The target is the PEP-CTERM sorting domain-containing protein, and the binder is a designed minibinder.

Target sequence: MKRLLFASPLFFALTLATVPADAGVGFGADVVNRYVWRGTDFGNAVSVQPGMSISSGNIEVGAWSSWAISGGGANENDLYVSFSSGPVGITLTDYYFPTQDFDEVKTDDAFFSYSDEDGVHWLEISASLAPDGVPLSALVAYNVSGDADDSFWAEATYDLGEMEETAVSVTAGFGNGAYTTDADPALVSVGLNMSKGDYFASYILNPDRETTFLVFGRSF

Starting binder sequence: DEEERREEFRELSEELFEILESDSDEDDPEYQLELAIVFFQLLYVADGKNPDALWQLMLALALRQSGILDPEEIKQWRAEFEAFIEEEEEQ

Predicted complex (target, then binder):
Amino acid sequence: MKRLLFASPLFFALTLATVPADAGVGFGADVVNRYVWRGTDFGNAVSVQPGMSISSGNIEVGAWSSWAISGGGANENDLYVSFSSGPVGITLTDYYFPTQDFDEVKTDDAFFSYSDEDGVHWLEISASLAPDGVPLSALVAYNVSGDADDSFWAEATYDLGEMEETAVSVTAGFGNGAYTTDADPALVSVGLNMSKGDYFASYILNPDRETTFLVFGRSF
Amino acid sequence: DEEERREEFRELSEELFEILESDSDEDDPEYQLELAIVFFQLLYVADGKNPDALWQLMLALALRQSGILDPEEIKQWRAEFEAFIEEEEEQ
């Protein structure tokens, strides 16, 4: 029996990567060796991460996904709306973590359910600050629905500069609840990040879980 | 110096393949650190004149680390990569 090729991450990523952007419309995709987010490894699987957005003035609405193309990886589909004013941004994000089964597509999944008992959505509000000419940027976030722990997240990135078209930065992230082993606040992510052209890489430590990862990819 | 950078890229790519051909546990922190040191150097020394070479190395690493390719399959990839690099340098 053929798999659902039209929902295949490879087919979707190829079609998204070739669509040119219009004014106020963005399309793109990343290919990564594995998906690590806020110190959590979502499986050792090559993943394709398409995204699209529509913007007008200070408002942006978009979608982002992560689709594992090898076994054992997690899938995620996000919708968001952002408002920005100068260096400050406010974002509402709907994280959707569906059950993945490539041999069978669930027809009664919880996509429209937002209850803590039956839903697979996290609703998050976040605020970001990224002043021009300042090497430090920050984000704080709080889960307002779907996460029984009402977890918070805070991160900061420090730009170390660019040398020979190679940009380097470091990131540190703190969280509680769902982000840590004991739900207590902890340092969960410390990353050294490098990018050059369309390529990027991060070496990430999670002191709370005592894990380390090399993550790398290419943007299309 | 571009010739110096190109030679360093070749040496680092050989080092990467030696790591990928080893019998490794992808969860081992020492293995992840070894990969990061080599790959960050590869990213730093790569230039736009040979973007396909970096892509080939990235794919080899990703497919080996995810378990899609085993060490023997990486040896085949290395042979094809070395032929690709030789052809690029001759043009």
């Amino acid at each position: 029996m053929k798999r659902l090729l039209f929902a295949s991450p490879l087919f979707f990523a190829l079609t998204l990567a070739t669509v040119p952007a219009d004014a106020g419309v963005g399309f793109g995709a990343d290919v990564v060796n594995r998906y690590v987010w806020r110190g959590t490894d979502f499986g050792n699987a090559v993943s394709v991460q398409p995204g699209m957005s529509i913007s007008s003035g200070n408002i942006e609405v978009g979608a982002w996904s992560s689709w594992a193309i090898s076994g054992g990886g997690a899938n995620e589909n996000d919708l968001y709306v952002s408002f920005s004013s100068g260096p400050v941004g406010i974002t509402l994000t709907d994280y959707y973590f569906p059950t993945q089964d490539f041999d069978e597509v669930k027809t009664d999944d919880a996509f429209f359910s937002y209850s803590d008992e039956d839903g697979v959505h996290w609703l998050e509000i976040s605020a970001s600050l990224a002043p021009d000419g300042v090497p430090l940027s920050a984000l704080v976030a709080y889960n307002v629905s779907g996460d029984a722990d009402d977890s918070f997240w805070a991160e900061a990135t420090y730009d170390l500069g660019e040398m020979e078209e190679t940009a380097v930065s470091v990131t540190a992230g703190f969280g509680n609840g769902a982000y840590t082993t004991d739900a207590d606040p902890a340092l969960v992510s410390v990353g050294l990040n490098m990018s050059k052209g369309d390529y990027f890489a991060s070496y990430i430590l999670n002191p709370d879980r005592e894990t380390t990862f090399l993550v790398f990819g290419r943007s299309f | 110096d571009e010739e110096e950078r190109r030679e360093e890229f070749r040496e680092l790519s050989e080092e990467l393949f030696e790591i990928l051909e080893s019998d490794s546990d992808e969860d081992d922190p020492e293995y992840q650190l070894e990969l990061a040191i080599v790959f960050f150097q590869l990213l730093y020394v790569a230039d736009g004149k040979n973007p396909d070479a970096l892509w080939q190395l990235m794919l080899a690493l990703a497919l080996r680390q995810s378990g899609i390719l085993d060490p023997e399959e990486i040896k085949q990839w290395r042979a094809e990569f070395e032929a690709f690099i030789e052809e690029e340098e001759e043009q």

Every structure and every outcome here is computed, not measured: a model predicts each interface and scores it, so whether any of these designs really binds is unknown.

### Design 1: S66D with I68T

Take the starting binder as the running best. Ser66 sits in helix 3 and Ile68 in the loop just after it. S66D swaps a small neutral side chain for a negatively charged one, while I68T swaps a greasy one for a smaller polar one. What happens to predicted affinity when both are made together?

Result: Predicted affinity decreases sharply, and the running best stays as it is. In the running best, binder Ser66 only grazes target Asn44, Val46 and Ser70, and binder Ile68 only grazes Ser70. With both mutations the model no longer settles on a pose it trusts, so there are no new contacts to compare. Such light contacts don't explain so large a drop, and the pair can't be separated here.

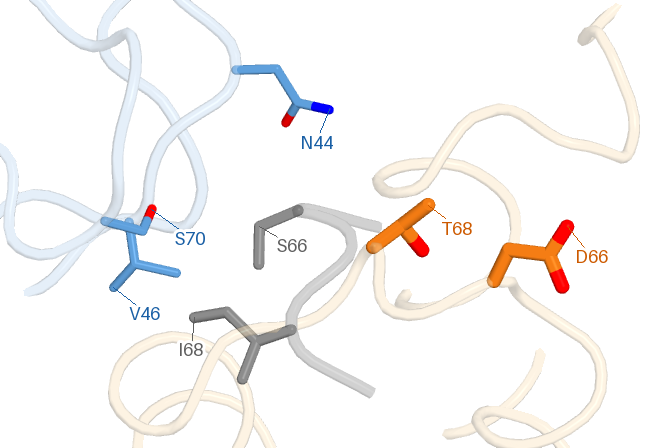
Close-up of S66D and I68T laid onto the earlier design's pose, with the old side chains gray, the new ones orange and target residues Asn44, Val46 and Ser70 blue. Dashes in these pictures mark polar contacts in a single prediction; the discussion ignores those that don't recur across predictions.

### Design 2: F40G

Phe40 lies in helix 2 of the binder. F40G removes a large aromatic ring and leaves no side chain at all. How does the design compare with the running best?

Result: It comes out behind in the prediction, by a plain margin, and is not carried forward. Binder Phe40 nestles against target Leu192, Met194, Ala201, Ser202, Tyr203 and Leu214. Gly40 keeps only a slight touch on Met194. The likely reason is size: glycine has nothing with which to cover this largely greasy patch.

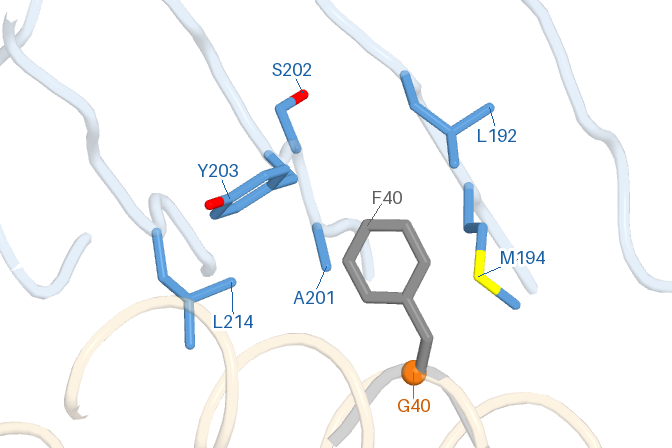
Close-up of F40G with target residues Leu192, Met194, Ala201, Ser202, Tyr203 and Leu214.

### Design 3: L33F with L61K

Leu33 is in helix 2 and Leu61 in helix 3. L33F trades one hydrophobic side chain for a bulkier aromatic one; L61K trades a hydrophobic side chain for a long, positively charged one. Does the pair help or hurt?

Result: The pair is expected to reduce affinity by a large amount, so the running best is unchanged. Before the change, binder Leu33 rests against target Tyr203, and binder Leu61 against target Phe216. Afterwards the model offers no trustworthy pose. Placing a charge where leucine met an aromatic ring is a plausible cause, but L33F came along with it, and neither mutation can be blamed alone.

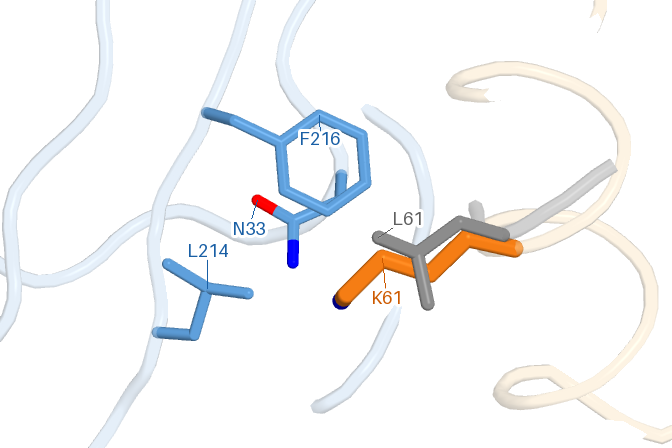
Close-up of L61K laid onto the earlier design's pose, with target residues Asn33, Leu214 and Phe216.

### Design 4: A46T with S66K

Ala46 is in the loop between helices 2 and 3, and Ser66 is in helix 3. A46T adds a slightly larger polar side chain, and S66K a long positive one. Where does this leave the binder?

Result: Far behind the running best in the prediction, which therefore stays. The backbone of binder Ala46 hydrogen-bonds to target Lys196; Thr46 has no lasting contact with the target. Lys66 does find partners, a salt bridge with target Asp198 and packing against Phe220, but in a different pose. The new contacts seem not to make up for the arrangement that was lost, and the two mutations share the result.

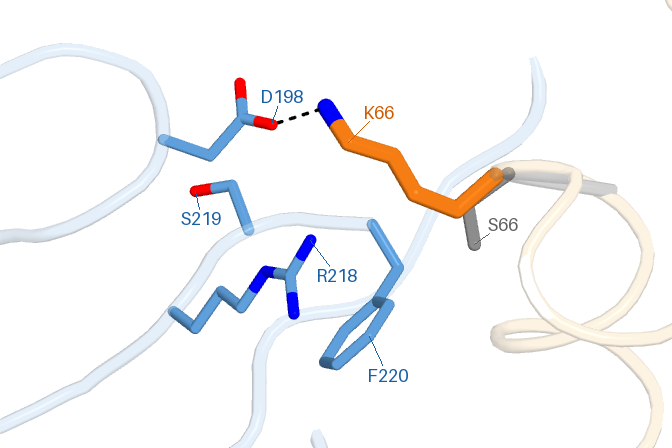
Close-up of S66K in its new pose with the old binder laid onto it, showing target residues Asp198, Arg218, Ser219 and Phe220.

### Design 5: S66H

Here Ser66 in helix 3 changes by itself. S66H brings in a larger aromatic ring that can also hydrogen-bond. Is that a gain?

Result: No; predicted affinity falls a long way, and S66H is dropped. Yet the contacts look richer. The His66 side chain hydrogen-bonds to the backbone of target Asn33 and Asn44 and lies against Asn44, Ala45 and Val46, while binder Asp27 gains a salt bridge with target Arg34. On the other side of the ledger, binder Ala62 loses its packing on Asn33, and the backbone of binder Gln65 loses its hydrogen bond to Asn44. Histidine's bulk may disturb these neighbors, though the contacts alone don't account for the size of the drop.

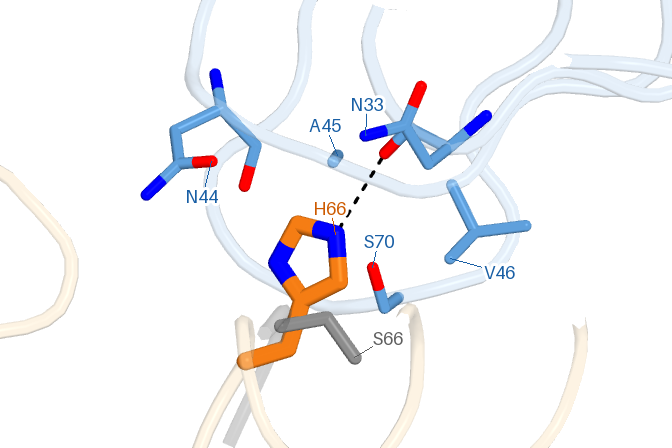
Close-up of S66H with target residues Asn33, Asn44, Ala45, Val46 and Ser70.

### Design 6: W55D

Trp55 sits in helix 3. W55D replaces a very large aromatic side chain with a small, negatively charged one. Which does the model prefer?

Result: The aspartate. W55D is expected to enhance affinity, by a plain margin, and it is carried forward in the new running best. Binder Trp55 packs against target Tyr199, Arg218 and Phe220. Asp55 gives up Phe220 but still lies against Tyr199, adds a hydrogen bond to it, and forms a salt bridge with Arg218. Opposite charges offer a simple reason: a negative side chain suits a positive arginine. Elsewhere, binder Phe39 now reaches target Leu214, and binder Pro51 packs on Tyr199.

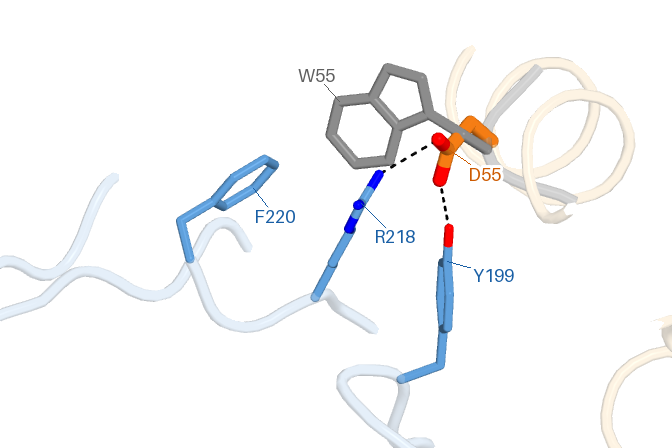
Close-up of W55D with target residues Tyr199, Arg218 and Phe220.

### Design 7: L35P

Leu35 is in the middle of helix 2. L35P puts proline, which is also hydrophobic, in its place. Can the helix take it?

Result: Apparently not: the design lands far behind the running best, which remains. Binder Leu35 has only a faint contact with target Leu214, so lost contact is a poor explanation. With proline the model reaches no reliable pose. Proline is well known for disrupting helices, and damage to the binder's own shape is the likelier cause.

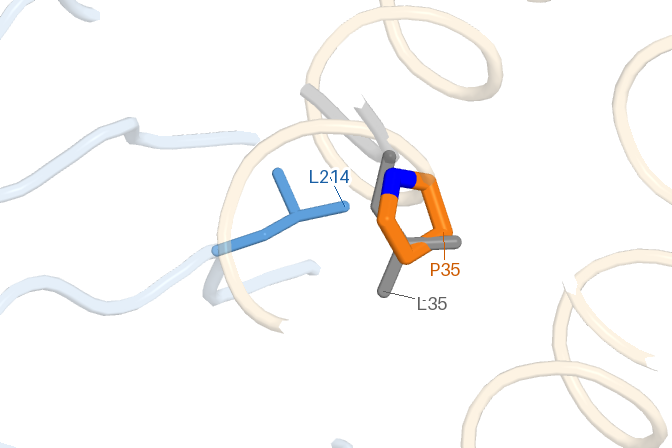
Close-up of L35P laid onto the earlier design's pose, with target residue Leu214.

### Design 8: Q65N

Gln65 lies in helix 3. Q65N keeps the same amide group on a side chain one carbon shorter. Does that small trim matter?

Result: In this prediction it matters greatly. Affinity is expected to drop far below that of the running best, so Gln65 stays. Its side chain hydrogen-bonds to target Asn33, and its backbone hydrogen-bonds to target Asn44. For Asn65 the model gives no dependable pose. A shorter reach could weaken the side-chain bond, but that seems a thin explanation for so large a change.

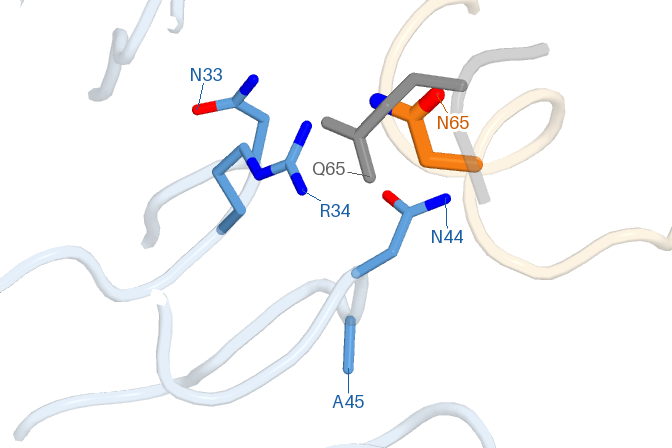
Close-up of Q65N laid onto the earlier design's pose, with target residues Asn33, Arg34, Asn44 and Ala45.

### Design 9: L35S with I68T

Leu35 in helix 2 and Ile68 in the loop after helix 3 both change from hydrophobic to small and polar. How does the running best hold up against this pair?

Result: It holds easily, as the new design is predicted to bind far more weakly. Binder Leu35 and Ile68 make only marginal contact with the target, at Leu214 and Ser70 respectively, and the mutated binder has no pose the model is sure of. The contacts don't explain the loss. Less greasy surface may unsettle the binder itself, but which mutation matters more is unknown.

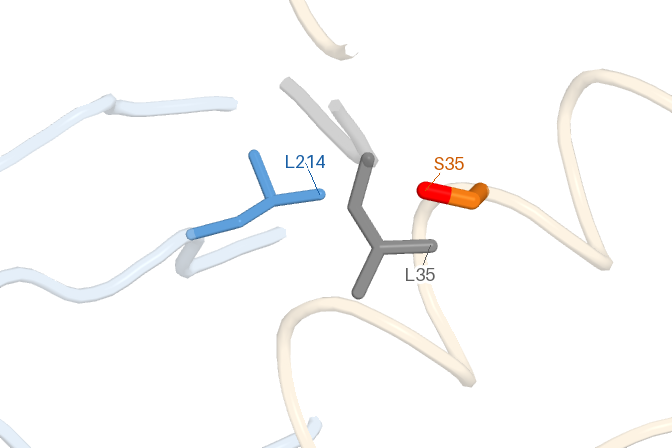
Close-up of L35S laid onto the earlier design's pose, with target residue Leu214.

### Design 10: A36I

Ala36 is in helix 2. A36I replaces a very small hydrophobic side chain with a much bulkier one. Is more grease better here?

Result: Predicted affinity decreases by a wide margin, and alanine is kept. Binder Ala36 packs on target Tyr203; with Ile36 the pose is no longer reliable. A likely reason is crowding, since isoleucine needs room that alanine does not.

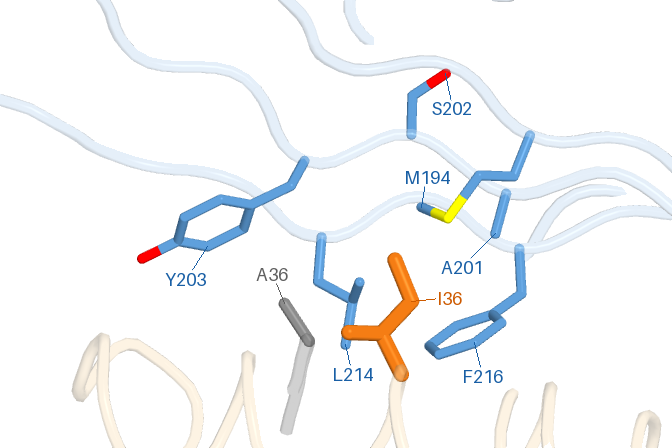
Close-up of A36I with target residues Met194, Ala201, Ser202, Tyr203, Leu214 and Phe216.

### Design 11: E34A with Y44A

Both positions are in helix 2. E34A removes a negative charge, and Y44A removes an aromatic ring and its hydroxyl. What do the two do together?

Result: Almost nothing; the design roughly ties with the running best and does not replace it. Binder Glu34 has no lasting contact with the target, and neither does Ala34. Binder Tyr44 packs on target Met163 and Thr166, and that packing goes. Its backbone hydrogen bond to Lys196 survives in Ala44, which may be why the cost is small. Binder Phe39 also loses its contact with Leu214.

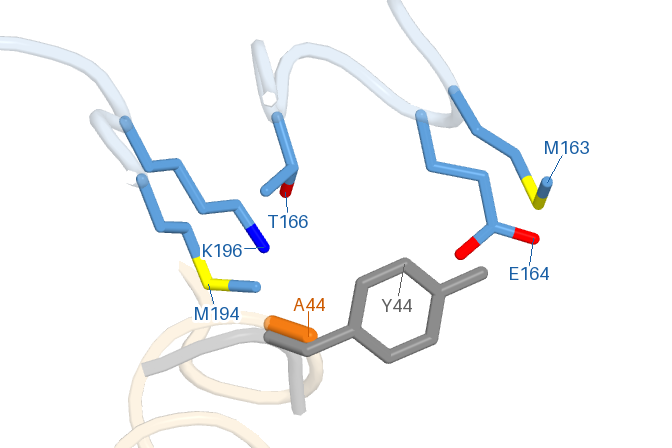
Close-up of Y44A with target residues Met163, Glu164, Thr166, Met194 and Lys196.

### Design 12: V45F with L54I

Val45 is at the end of helix 2 and Leu54 in helix 3. V45F enlarges a hydrophobic side chain, while L54I only changes where one branches. Does either shift matter?

Result: The prediction puts this design level with the running best, which is retained. Phe45 touches target Lys196 as lightly as Val45 did, and Ile54 packs on target Tyr199 just as Leu54 did. Leucine and isoleucine are alike in size and greasiness, which fits a tie. The one listed loss is binder Phe39's contact with Leu214.

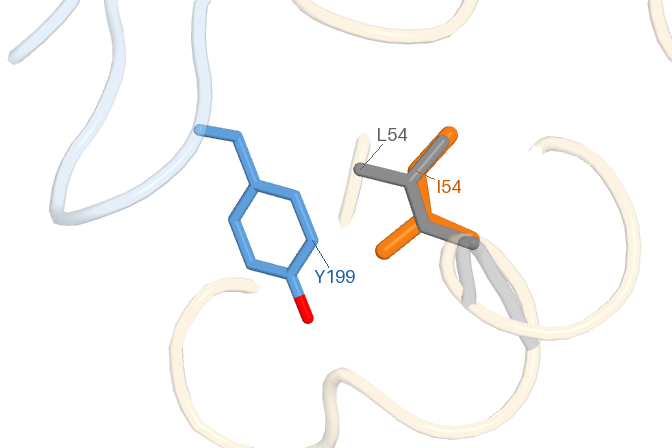
Close-up of L54I with target residue Tyr199.

### Design 13: S66D

S66D is made alone this time, in a running best that carries Asp55. What does a negative charge do at this place in helix 3?

Result: It is expected to reduce affinity severely, and serine stays. Binder Ser66 merely brushes target Asn44 in the running best, and Asp66 leaves the model without a confident arrangement. This time I68T is absent, so S66D is enough to cause a large predicted loss. The contacts do not show why.

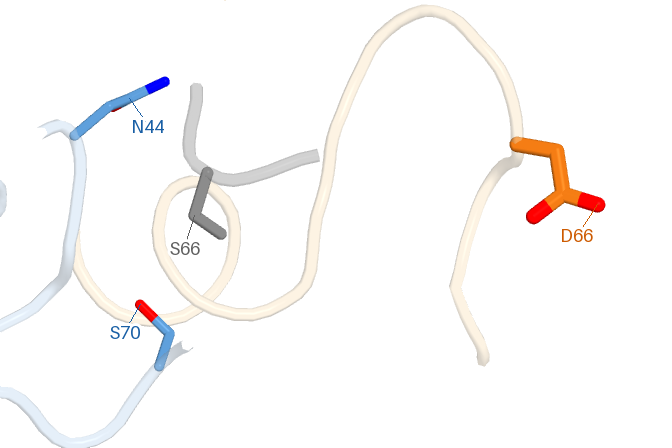
Close-up of S66D laid onto the earlier design's pose, with target residues Asn44 and Ser70.

### Design 14: A46Q with Q65N

Ala46 in the loop becomes a longer, polar glutamine, and Gln65 in helix 3 becomes the shorter asparagine. How does the combination score?

Result: About even with the running best, so nothing is carried forward. Gln46 keeps the backbone hydrogen bond to target Lys196, a bond that doesn't depend on the side chain. Asn65 keeps its backbone hydrogen bond to target Asn44 but loses the side-chain one to Asn33, and binder Phe39 loses Leu214. Q65N alone fared far worse in design 8; the contacts don't explain the difference, so the verdict on asparagine is uncertain.

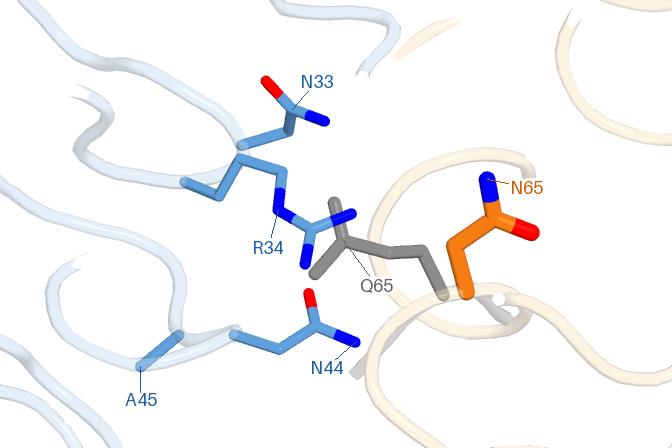
Close-up of Q65N with target residues Asn33, Arg34, Asn44 and Ala45.

### Design 15: F40W with Q65Y

Phe40 in helix 2 becomes the larger aromatic tryptophan, and Gln65 in helix 3 becomes tyrosine. Do two big rings serve the binder?

Result: They leave it far behind the running best in predicted affinity. The binder shifts, and neither Trp40 nor Tyr65 keeps a lasting contact with the target. Gone are Phe40's broad hydrophobic packing and Gln65's hydrogen bonds to target Asn33 and Asn44. Binder Gln32 and Phe39 also lose Leu214, and binder Ala36 loses Tyr203. Excess bulk is a reasonable suspect, but the mutations can't be told apart.

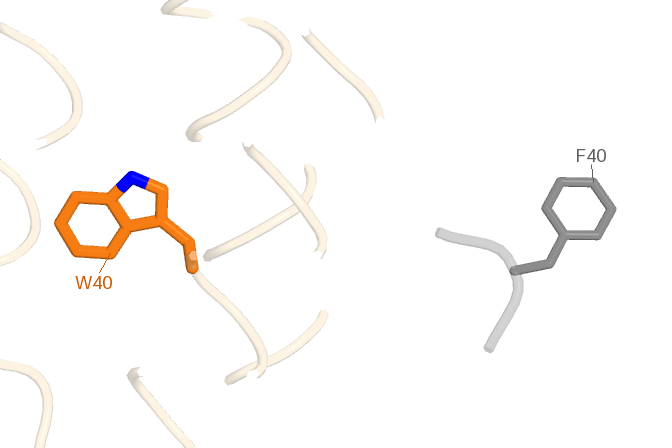
Close-up of F40W in its shifted pose with the old binder laid onto it; no target residue is close enough to be drawn.

### Design 16: L43Y

Leu43 is in helix 2. L43Y exchanges a compact hydrophobic side chain for a longer aromatic one with a hydroxyl. Does the added hydrogen-bonding ability pay?

Result: Not in the prediction, where affinity decreases strongly and leucine is kept. Binder Leu43 packs on target Met194, Lys196, Tyr199 and Phe200. Tyr43 gives up Met194, picks up Ser195 and Ala201, and its side chain hydrogen-bonds to the backbone of Lys196, Tyr199 and Phe200. Binder Pro51 loses its packing on Tyr199. The longer contact list does not explain the poor outcome.

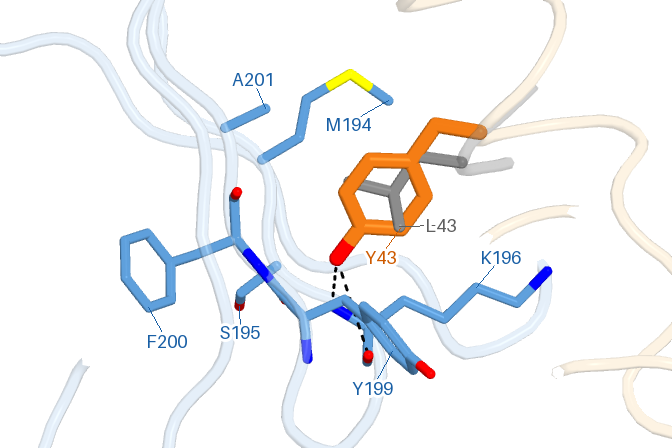
Close-up of L43Y with target residues Met194, Ser195, Lys196, Tyr199, Phe200 and Ala201.

### Design 17: L33R with F40M

Both mutations are in helix 2. L33R puts a long, positively charged side chain in place of leucine, and F40M swaps an aromatic ring for a flexible, unbranched hydrophobic chain. How do they do as a pair?

Result: The design comes out ahead, by a plain margin, and both mutations join W55D in the new running best. Arg33 still packs on target Tyr203. Met40 still covers Leu192, Met194, Ala201, Ser202 and Tyr203, losing only Leu214, which binder Ala36 now reaches. The backbone of binder Leu43 gains a hydrogen bond to Lys196, while its packing on Tyr199 disappears. Methionine is probably greasy and flexible enough to suit the patch, but the credit belongs to the pair.

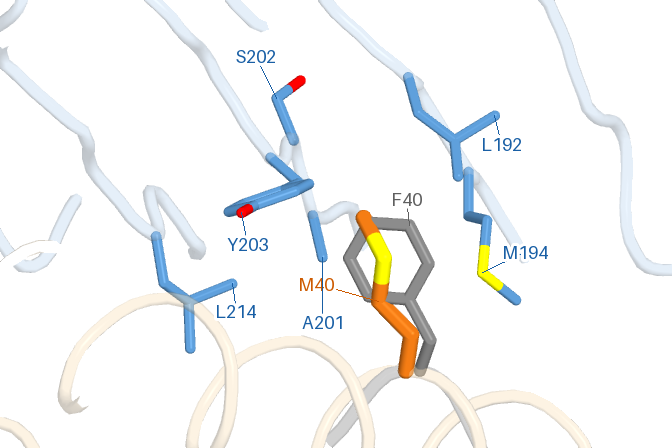
Close-up of F40M with target residues Leu192, Met194, Ala201, Ser202, Tyr203 and Leu214.

### Design 18: Y44A with Q65L

Tyr44 in helix 2 loses its ring, and Gln65 in helix 3 becomes leucine, similar in size but unable to hydrogen-bond through its side chain. What does the model make of it?

Result: Predicted affinity drops heavily, and the running best stands. There, the Gln65 side chain hydrogen-bonds to target Asn33 and Asn44, including Asn33's backbone, and packs on Asn33, Arg34 and Asn44. Binder Tyr44 packs on Met163 and Thr166. The mutated binder has no reliable pose. Since Y44A was tolerated beside E34A in design 11, losing Gln65's polar group is the likelier cause, though this pair doesn't prove it.

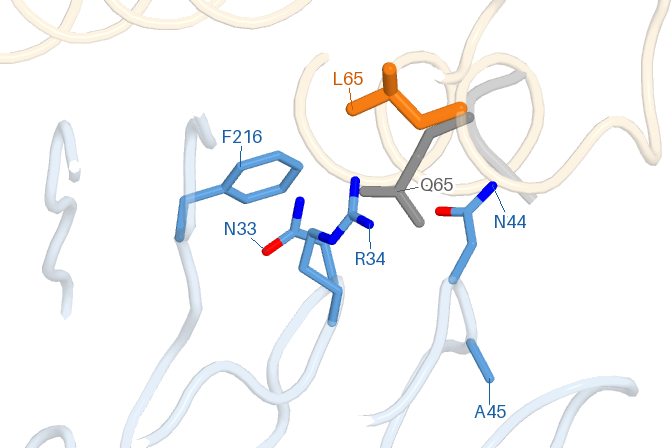
Close-up of Q65L laid onto the earlier design's pose, with target residues Asn33, Arg34, Asn44, Ala45 and Phe216.

### The overall best

The best design overall is design 17, which carries W55D, L33R and F40M and is predicted to bind better than the starting binder.

Final binder sequence: DEEERREEFRELSEELFEILESDSDEDDPEYQRELAIVFMQLLYVADGKNPDALDQLMLALALRQSGILDPEEIKQWRAEFEAFIEEEEEQ

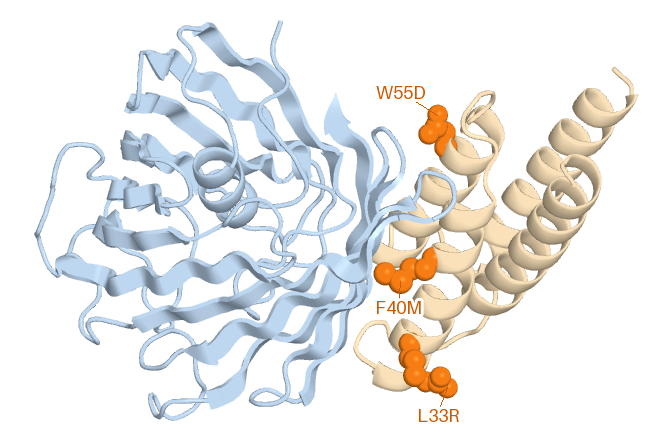
The whole final complex, with the target pale blue, the binder pale orange and the side chains that differ from the start shown as orange spheres.

### What this target wants from a binder

The predictions favor a hydrophobic face on helix 2. Position 40 needs a greasy side chain that fills the patch around target Leu192, Met194, Ala201, Ser202 and Tyr203. Phenylalanine and methionine both manage this, while glycine leaves it bare; tryptophan failed, but only alongside Q65Y. Position 36 favors small alanine over isoleucine, and position 43 favors leucine over tyrosine. Position 33 accepts arginine in the best design, though F40M came with it.

On helix 3, position 55 favors a negative side chain facing target Arg218. Position 54 appears to need only a branched greasy residue against Tyr199. Position 65 seems to want a polar amide near Asn33 and Asn44: glutamine is the safe choice, asparagine gave conflicting results, and leucine and tyrosine failed only in pairs.

Position 66 is best left as small serine. Aspartate and histidine each failed there alone, and lysine failed alongside A46T. Proline is best avoided at position 35, in the middle of helix 2. Position 46 works through its backbone, and glutamine did no evident harm there. Position 44 looks forgiving, since alanine roughly tied when paired with E34A.

Finally, more contacts do not guarantee a better prediction: His66 and Tyr43 both gained hydrogen bonds and still fell far behind. What the model favors is a side chain that suits its spot while the rest of the interface stays in place.